Antibody mutations against a bacterial thioesterase family protein

The target is a putative thioesterase family protein from bacteria, and the binder is an antibody Fv.

Target sequence: MNQNTAMETRMMQIVFPNQVNHVGTLFGGHALEWMDMAASIAATRFTRSTVVTVASDKIEFKVPVKVGELIDLVAVVERHGKTSLTVDVKMFSEILITGERKLCTEGKFTMVAVDSDMNPIPIIGLQRP

Starting design: VH: EVQLVQSGAEVKKPGSSVKVSCKASGGIFKKNAISWVRQAPGQGLEWMGGIYPIIDIANYAQKFQGRVTITADESTSTAYMELSSLRSEDTAVYYCARGRYFSLGPLSWGQGTLVTVSS VL: NFMLTQPHSVSESPGKTVTISCTRSSGSIGSKPVYWYQQRPGSAPTTVIYRNDKRPSGVPDRFSGSIDSSSNSASLTISGLKTEDEADYYCQSPGYTQSHLVFGGGTKLTVL

Here is the predicted structure of the unmutated complex.
């Protein structure tokens, strides 16, 4: 597989009633948590190390997401340094019955590889499986 | 054992800026995670933002985005928080606090800096 | 982000035990570590519990922390209450992204 295909991480979720606000749209906090999880998975797969999120973009939800819609999170490692990497995360929604799909938000997450004491460590496992 | 000493109290006019310093001693400065937390009179603790000096990355609460700048100077072991476009509701005690590297909460706190915003 | 809700005040007599709760509004309390801070009047906060149940050096063992998944809450328990324990107490956890700190509203402990 080529590098781009191997480094794409996808997470899918259905929006349930307990995840929405009083007007029926997904709480931004749940979306942020899912985007961070997707970034963490992508970063962990890239580094084969424990990672922590040290920064993220301001994430604005331009398009509301309703109960019953499918959330599709696509995370890709964009670049890396010695101990850090940047993961781009796009969140799409899809209306399952129609297949209509739209980009709801996008954000960049800065991750650092760490040991069990939270010290930064070099990303030395940059080999693809 | 890391001690944090903050700059002294300040009185400011609305529309001006304030820059509070936080000098760390007793450890290796770049191994800290520095947080800035304020407390308005009679109110609780409010996180403003923080910095990881080892990677020179600052993060800000959305409420303060665009008005707050957090920096660190390793040569003086000092972190700074600058708040611009001051309003009367920015009157508060401003604390710096630290944990190691990328810690998820502070372990030690500065003494606080009272900033009073009045016309 | 989520909210951390604490009782506004609690009171108890010297020598007794008090528990201060910290309830998380959404997501699991156990997914992120919880910290507790003591703030005496006119003073800066001090950390009394880190990472759910650990005490920094110098904090008495009568201070303890715990997590209750069923009520989605953390608790600070202070046994053998002393008058010097009279203070405001705050819980804190990292937010949905770990770069953010979320504080509870605070609890005033009165020792009668």
């Amino acid at each position: 597989m080529n590098q781009n295909t191997a480094m794409e991480t996808r997470m899918m979720q259905i929006v349930f009633p307990n995840q929405v606000n009083h007007v029926g749209t997904l709480f931004g906090g749940h979306a942020l948590e899912w985007m961070d999880m997707a970034a963490s998975i992508a970063a962990t797969r890239f580094t084969r190390s424990t990672v922590v999120t040290v920064a993220s973009d301001k994430i604005e939800f331009k398009v509301p997401v309703k109960v019953g819609e499918l959330i599709d999170l696509v995370a890709v490692v964009e670049r890396h340094g010695k101990t850090s990497l940047t993961v781009d995360v796009k969140m799409f929604s899809e209306i399952l019955i129609t297949g209509e799909r739209k980009l709801c938000t996008e954000g960049k997450f800065t991750m650092v590889a760490v040991d069990s004491d939270m010290n930064p460590i070099p990303i030395i496992g940059l080999q693809r499986p | 054992e890391v001690q944090l000493v903050q700059s002294g109290a300040e009185v400011k006019k609305p529309g001006s800026s304030v820059k509070v310093s936080c000098k760390a001693s007793g450890g290796i400065f770049k191994k800290n995670a520095i947080s800035w937390v304020r407390q308005a009179p009679g109110q609780g603790l409010e996180w403003m933002g923080g910095i990881y000096p080892i990677i020179d990355i600052a993060n800000y609460a959305q409420k303060f985005q665009g008005r707050v700048t957090i920096t660190a100077d390793e040569s003086t072991s000092t972190a700074y928080m600058e708040l611009s476009s001051l309003r009367s509701e920015d009157t508060a005690v401003y604390y710096c606090a630290r944990g190691r590297y990328f810690s998820l909460g502070p372990l030690s706190w500065g003494q606080g800096t009272l900033v009073t915003v009045s016309s | 982000n989520f909210m951390l809700t604490q009782p506004h005040s609690v009171s108890e007599s010297p020598g007794k035990t008090v528990t201060i709760s910290c309830t998380r509004s959404s997501g699991s309390i156990g997914s992120k570590p919880v910290y507790w801070y003591q703030q005496r009047p006119g003073s800066a906060p001090t950390t009394v519990i880190y990472r759910n149940d650990k005490r920094p050096s110098g904090v008495p063992d009568r201070f303890s922390g715990s997590i209750d998944s069923s009520s989605n809450s953390a608790s600070l328990t202070i046994s053998g209450l002393k008058t010097e324990d009279e203070a405001d107490y705050y819980c804190q956890s990292p937010g949905y992204t770990q770069s953010h700190l979320v504080f509870g509203g605070g609890t005033k402990l009165t020792v009668l």

The site on the target spans a helix bearing Leu32, Glu33 and Asp36, strands bearing the hydrophobic Val54 and Val112, and a loop that includes Asp117 to Pro120. Antibody residues are marked VH or VL and numbered sequentially along each chain. All structures and binding effects here are computed, not measured, and may be mistaken.

Problem: Is VH Tyr52 to Pro, together with VL Tyr96 to Asn, likely to harm binding?

Solution: Yes, the predicted harm is large. In the starting design, VH Tyr52 rests against target Val54, and VL Tyr96 against target Gly29 and Glu33. The variant cannot be placed reliably on the target. Losing both rings probably removes support from strand and helix, though neither mutation can be blamed alone.

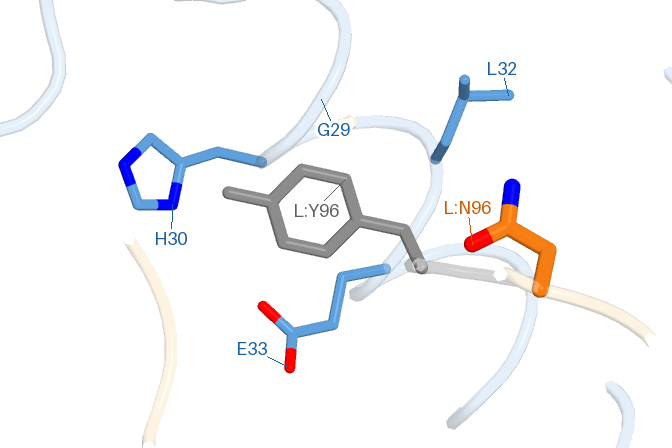
VL Tyr96 to Asn, overlaid on the earlier pose, with the old side chain gray, the new one orange, and target Gly29, His30, Leu32 and Glu33 blue. Each close-up shows one of several predicted models, with close polar atoms joined by dashes; the text counts only contacts that most of the models share.

Problem: Should VH Phe102 to Met with VL Tyr96 to Asn be considered a gain-of-binding variant?

Solution: No, it is predicted to bind far more weakly than the start. VH Phe102 lies on a hydrophobic patch of target Val54, Val112 and Pro120. Methionine is nonpolar but more flexible, while asparagine offers the helix less surface than tyrosine. No dependable binding geometry emerges, and the two effects cannot be separated.

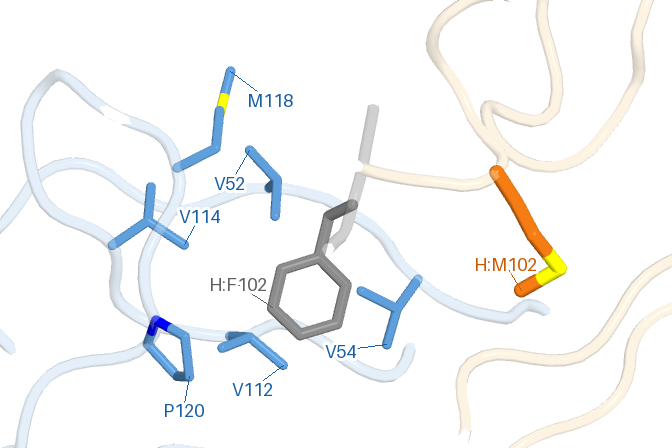
VH Phe102 to Met, overlaid on the earlier pose, with target Val54, Val112 and Pro120.

Problem: Does VH Tyr52 to Val improve binding, or is it a liability?

Solution: It's a predicted liability, and the bound arrangement becomes uncertain. Valine is hydrophobic but may be too short to reach target Val54 as the ring does, a limitation proline would share.

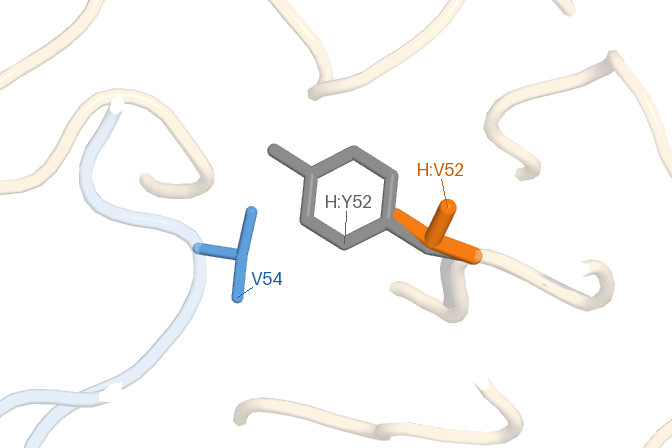
VH Tyr52 to Val beside target Val54.

Problem: Does VL Ser26 to Ala strengthen binding to the target?

Solution: No, predicted binding stays about the same. Both side chains only graze target His30, so the hydroxyl seems to matter little.

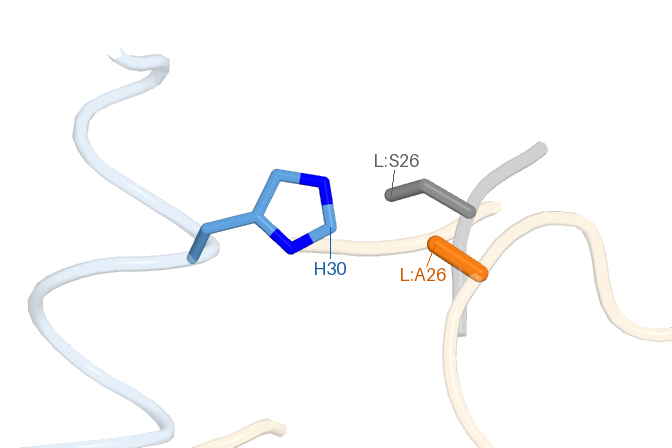
VL Ser26 to Ala beside target His30.

Problem: Is VH Phe102 to Glu likely to be harmful to binding?

Solution: Yes, it is expected to be very harmful. The variant has no trustworthy placement, but burying a charge against target Val54, Val112 and Pro120 would probably cost hydration with no compensating partner. The start remains the best design so far.

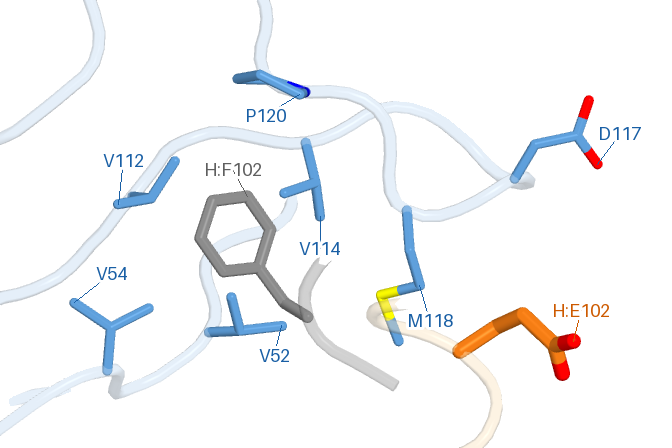
VH Phe102 to Glu, overlaid on the earlier pose, with target Val54, Val112, Asp117 and Pro120.

Problem: Should VH Tyr101 to Gly count as a gain-of-binding mutation?

Solution: Yes, the predicted gain is large, making this the best design so far. The tyrosine leans on target Asn119 and Pro120, whereas glycine hardly meets that loop. However, VH Arg100 gains a salt bridge to target Asp117, and VH Phe102 a backbone-to-backbone hydrogen bond with target Met118. VL Tyr96 also trades its contact with target Gly29 for a hydrogen bond to Glu33. A small, flexible glycine plausibly lets its neighbours settle against the target.

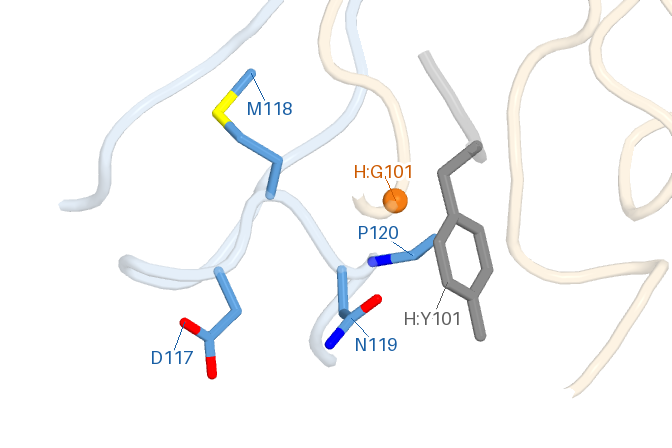
VH Tyr101 to Gly with target Asp117, Met118, Asn119 and Pro120.

Problem: With VH Gly101 carried forward, is VL Tyr96 to Phe an improvement or a liability?

Solution: Neither; it's predicted to be neutral, and tyrosine stays. Phenylalanine gives up the hydrogen bond to target Glu33 but still lies against Glu33 and Asp36, and adds Leu32. The ring appears to matter more than its hydroxyl.

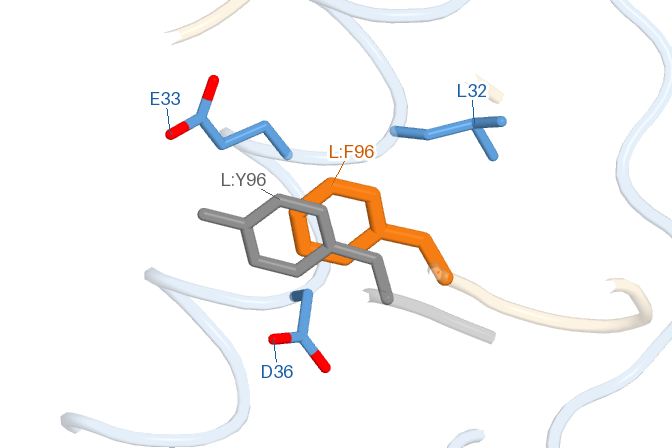
VL Tyr96 to Phe with target Leu32, Glu33 and Asp36.

Problem: Does VL Tyr96 to Ala strengthen binding?

Solution: No, modelled binding gets weaker. Alanine loses the hydrogen bond and scarcely reaches target Glu33 and Asp36, and neighbouring VL Thr97 loses contact with target Ser56. This suggests that the position needs enough bulk to cover the helix.

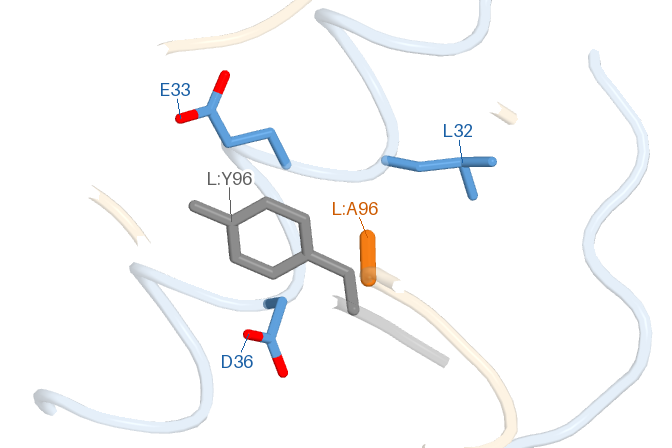
VL Tyr96 to Ala with target Leu32, Glu33 and Asp36.

Problem: Is VH Ile55 to Tyr, together with VL Gln98 to Ser, likely to harm binding?

Solution: No, the pair is predicted to help, and both join the best design so far. VH Ile55 touches target Val54; the tyrosine instead meets target Val112 and hydrogen bonds to Thr83. VL Gln98 has no lasting contact, whereas serine hydrogen bonds to the backbone of target Thr53. Nearby, VL Tyr96 gains target Gly29 and Leu32 but loses its hydrogen bond to Glu33, and VL Thr97 exchanges target Ser56 and Phe109 for Leu32. Either new hydroxyl may help anchor the antibody, so the credit stays with the pair.

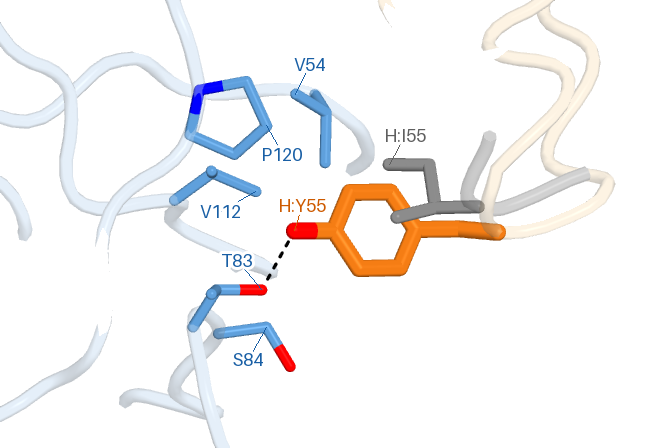
VH Ile55 to Tyr with target Val54, Thr83, Val112 and Pro120.

Problem: Should VH Phe102 to Val be considered a gain-of-binding variant?

Solution: Yes, it gains predicted binding and becomes the best design so far. Valine keeps the backbone hydrogen bond with target Met118 and the contact with Pro120, while giving up Val54 and Val112. The contacts alone do not explain the gain. Perhaps a compact nonpolar residue fits better now that VH Tyr55 covers target Val112.

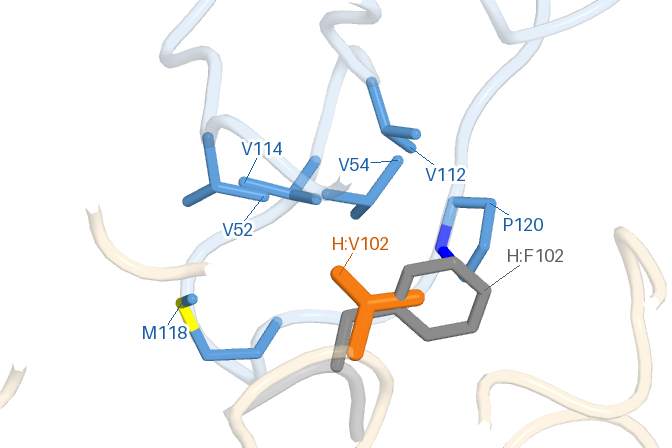
VH Phe102 to Val with target Val54, Val112, Met118 and Pro120.

Problem: Does VL Tyr96 to Phe with VL Thr97 to Ile improve binding, or is it a liability?

Solution: It's computed to be a liability. The ring at VL 96 keeps target Leu32 and Glu33 and swaps Gly29 for Asp36. VL Thr97 spans target Leu32, Asp36 and Thr53, but isoleucine shifts to target Val54, Ala55 and Ser56. Since phenylalanine alone looks neutral in an earlier design, isoleucine is the likelier cause, though this pair does not isolate it.

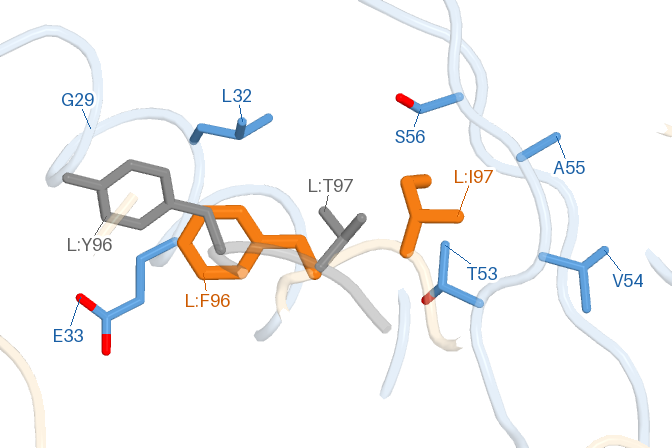
VL Tyr96 to Phe and VL Thr97 to Ile with target Gly29, Leu32, Glu33 and Thr53 through Ser56.

Problem: Does VL Lys32 to Asn strengthen the antibody's hold on the target?

Solution: No, binding is expected to stay about the same, and lysine is kept. Its salt bridge to target Asp36 disappears, and asparagine finds no stable partner. Competition from water may leave that bridge worth little.

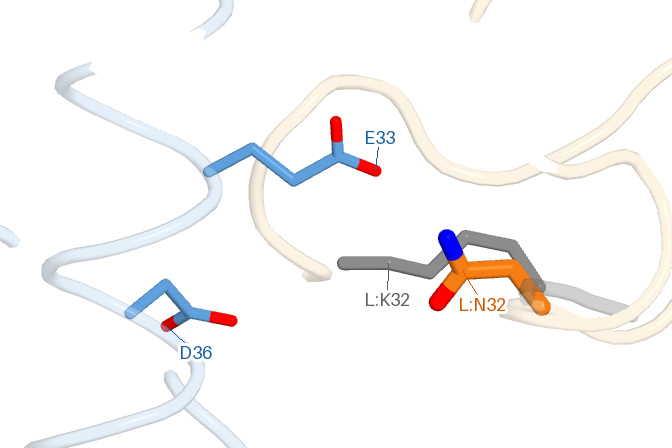
VL Lys32 to Asn with target Glu33 and Asp36.

Problem: Is VL Thr97 to Met likely to be harmful to binding?

Solution: Yes, harm is predicted. Methionine keeps target Leu32 and reaches Phe109, but leaves Asp36 and Thr53. VL Tyr96 also loses target Leu32, and VL Ser98 its hydrogen bond to target Thr53. The longer side chain seems to displace its own loop.

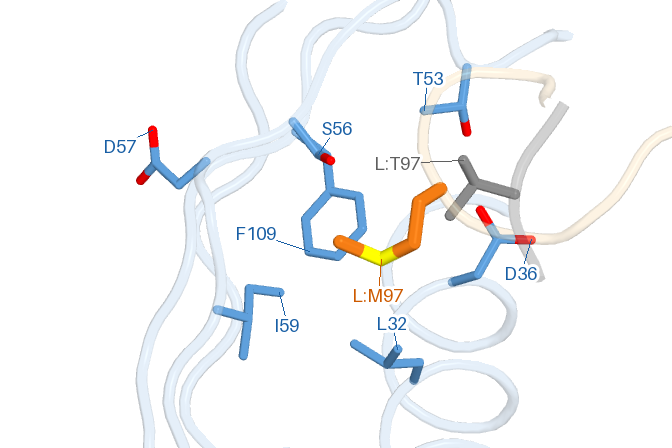
VL Thr97 to Met with target Leu32, Asp36, Thr53 and Phe109.

Problem: Should VL Tyr96 to His count as a gain-of-binding mutation?

Solution: No, the computed effect is neutral, and tyrosine stays. Histidine covers the same target Gly29, Leu32 and Glu33, adding hydrogen bonds to Glu33 and the Gly29 backbone. These may merely replace bonds to water, again suggesting that the ring is what counts.

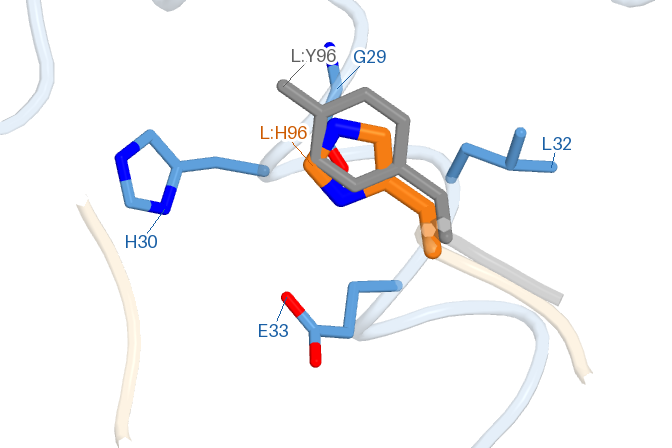
VL Tyr96 to His with target Gly29, His30, Leu32 and Glu33.

The best design overall carries VH Ile55 to Tyr, VH Tyr101 to Gly, VH Phe102 to Val and VL Gln98 to Ser. It is predicted to bind far better than the start, through a confidently modelled interface.

Final design: VH: EVQLVQSGAEVKKPGSSVKVSCKASGGIFKKNAISWVRQAPGQGLEWMGGIYPIYDIANYAQKFQGRVTITADESTSTAYMELSSLRSEDTAVYYCARGRGVSLGPLSWGQGTLVTVSS VL: NFMLTQPHSVSESPGKTVTISCTRSSGSIGSKPVYWYQQRPGSAPTTVIYRNDKRPSGVPDRFSGSIDSSSNSASLTISGLKTEDEADYYCQSPGYTSSHLVFGGGTKLTVL

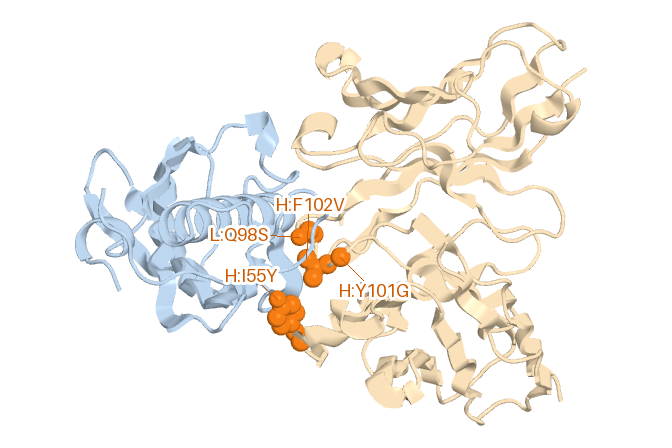
The whole final complex, with the target pale blue, the antibody pale orange and side chains that differ from the start as orange spheres.

What, then, does this target want? At its loop, the predictions favor glycine at VH 101, with VH Arg100 pairing with target Asp117 and a compact nonpolar residue at VH 102 against target Pro120, its backbone bonded to Met118. Around the strands, they favor VH Tyr52 on target Val54 and, as a pair, VH Tyr55 and VL Ser98 hydrogen bonding to target Thr83 and Thr53. At the helix, they favor a ring at VL 96, whether tyrosine, phenylalanine or histidine, beside the small VL Thr97.

The predictions argue against a negative charge at VH 102, short side chains at VH 52 or VL 96, a bulky tyrosine at VH 101 and larger hydrophobic residues at VL 97. Overall, they reward a close fit of the antibody's loops more consistently than any single hydrogen bond or salt bridge.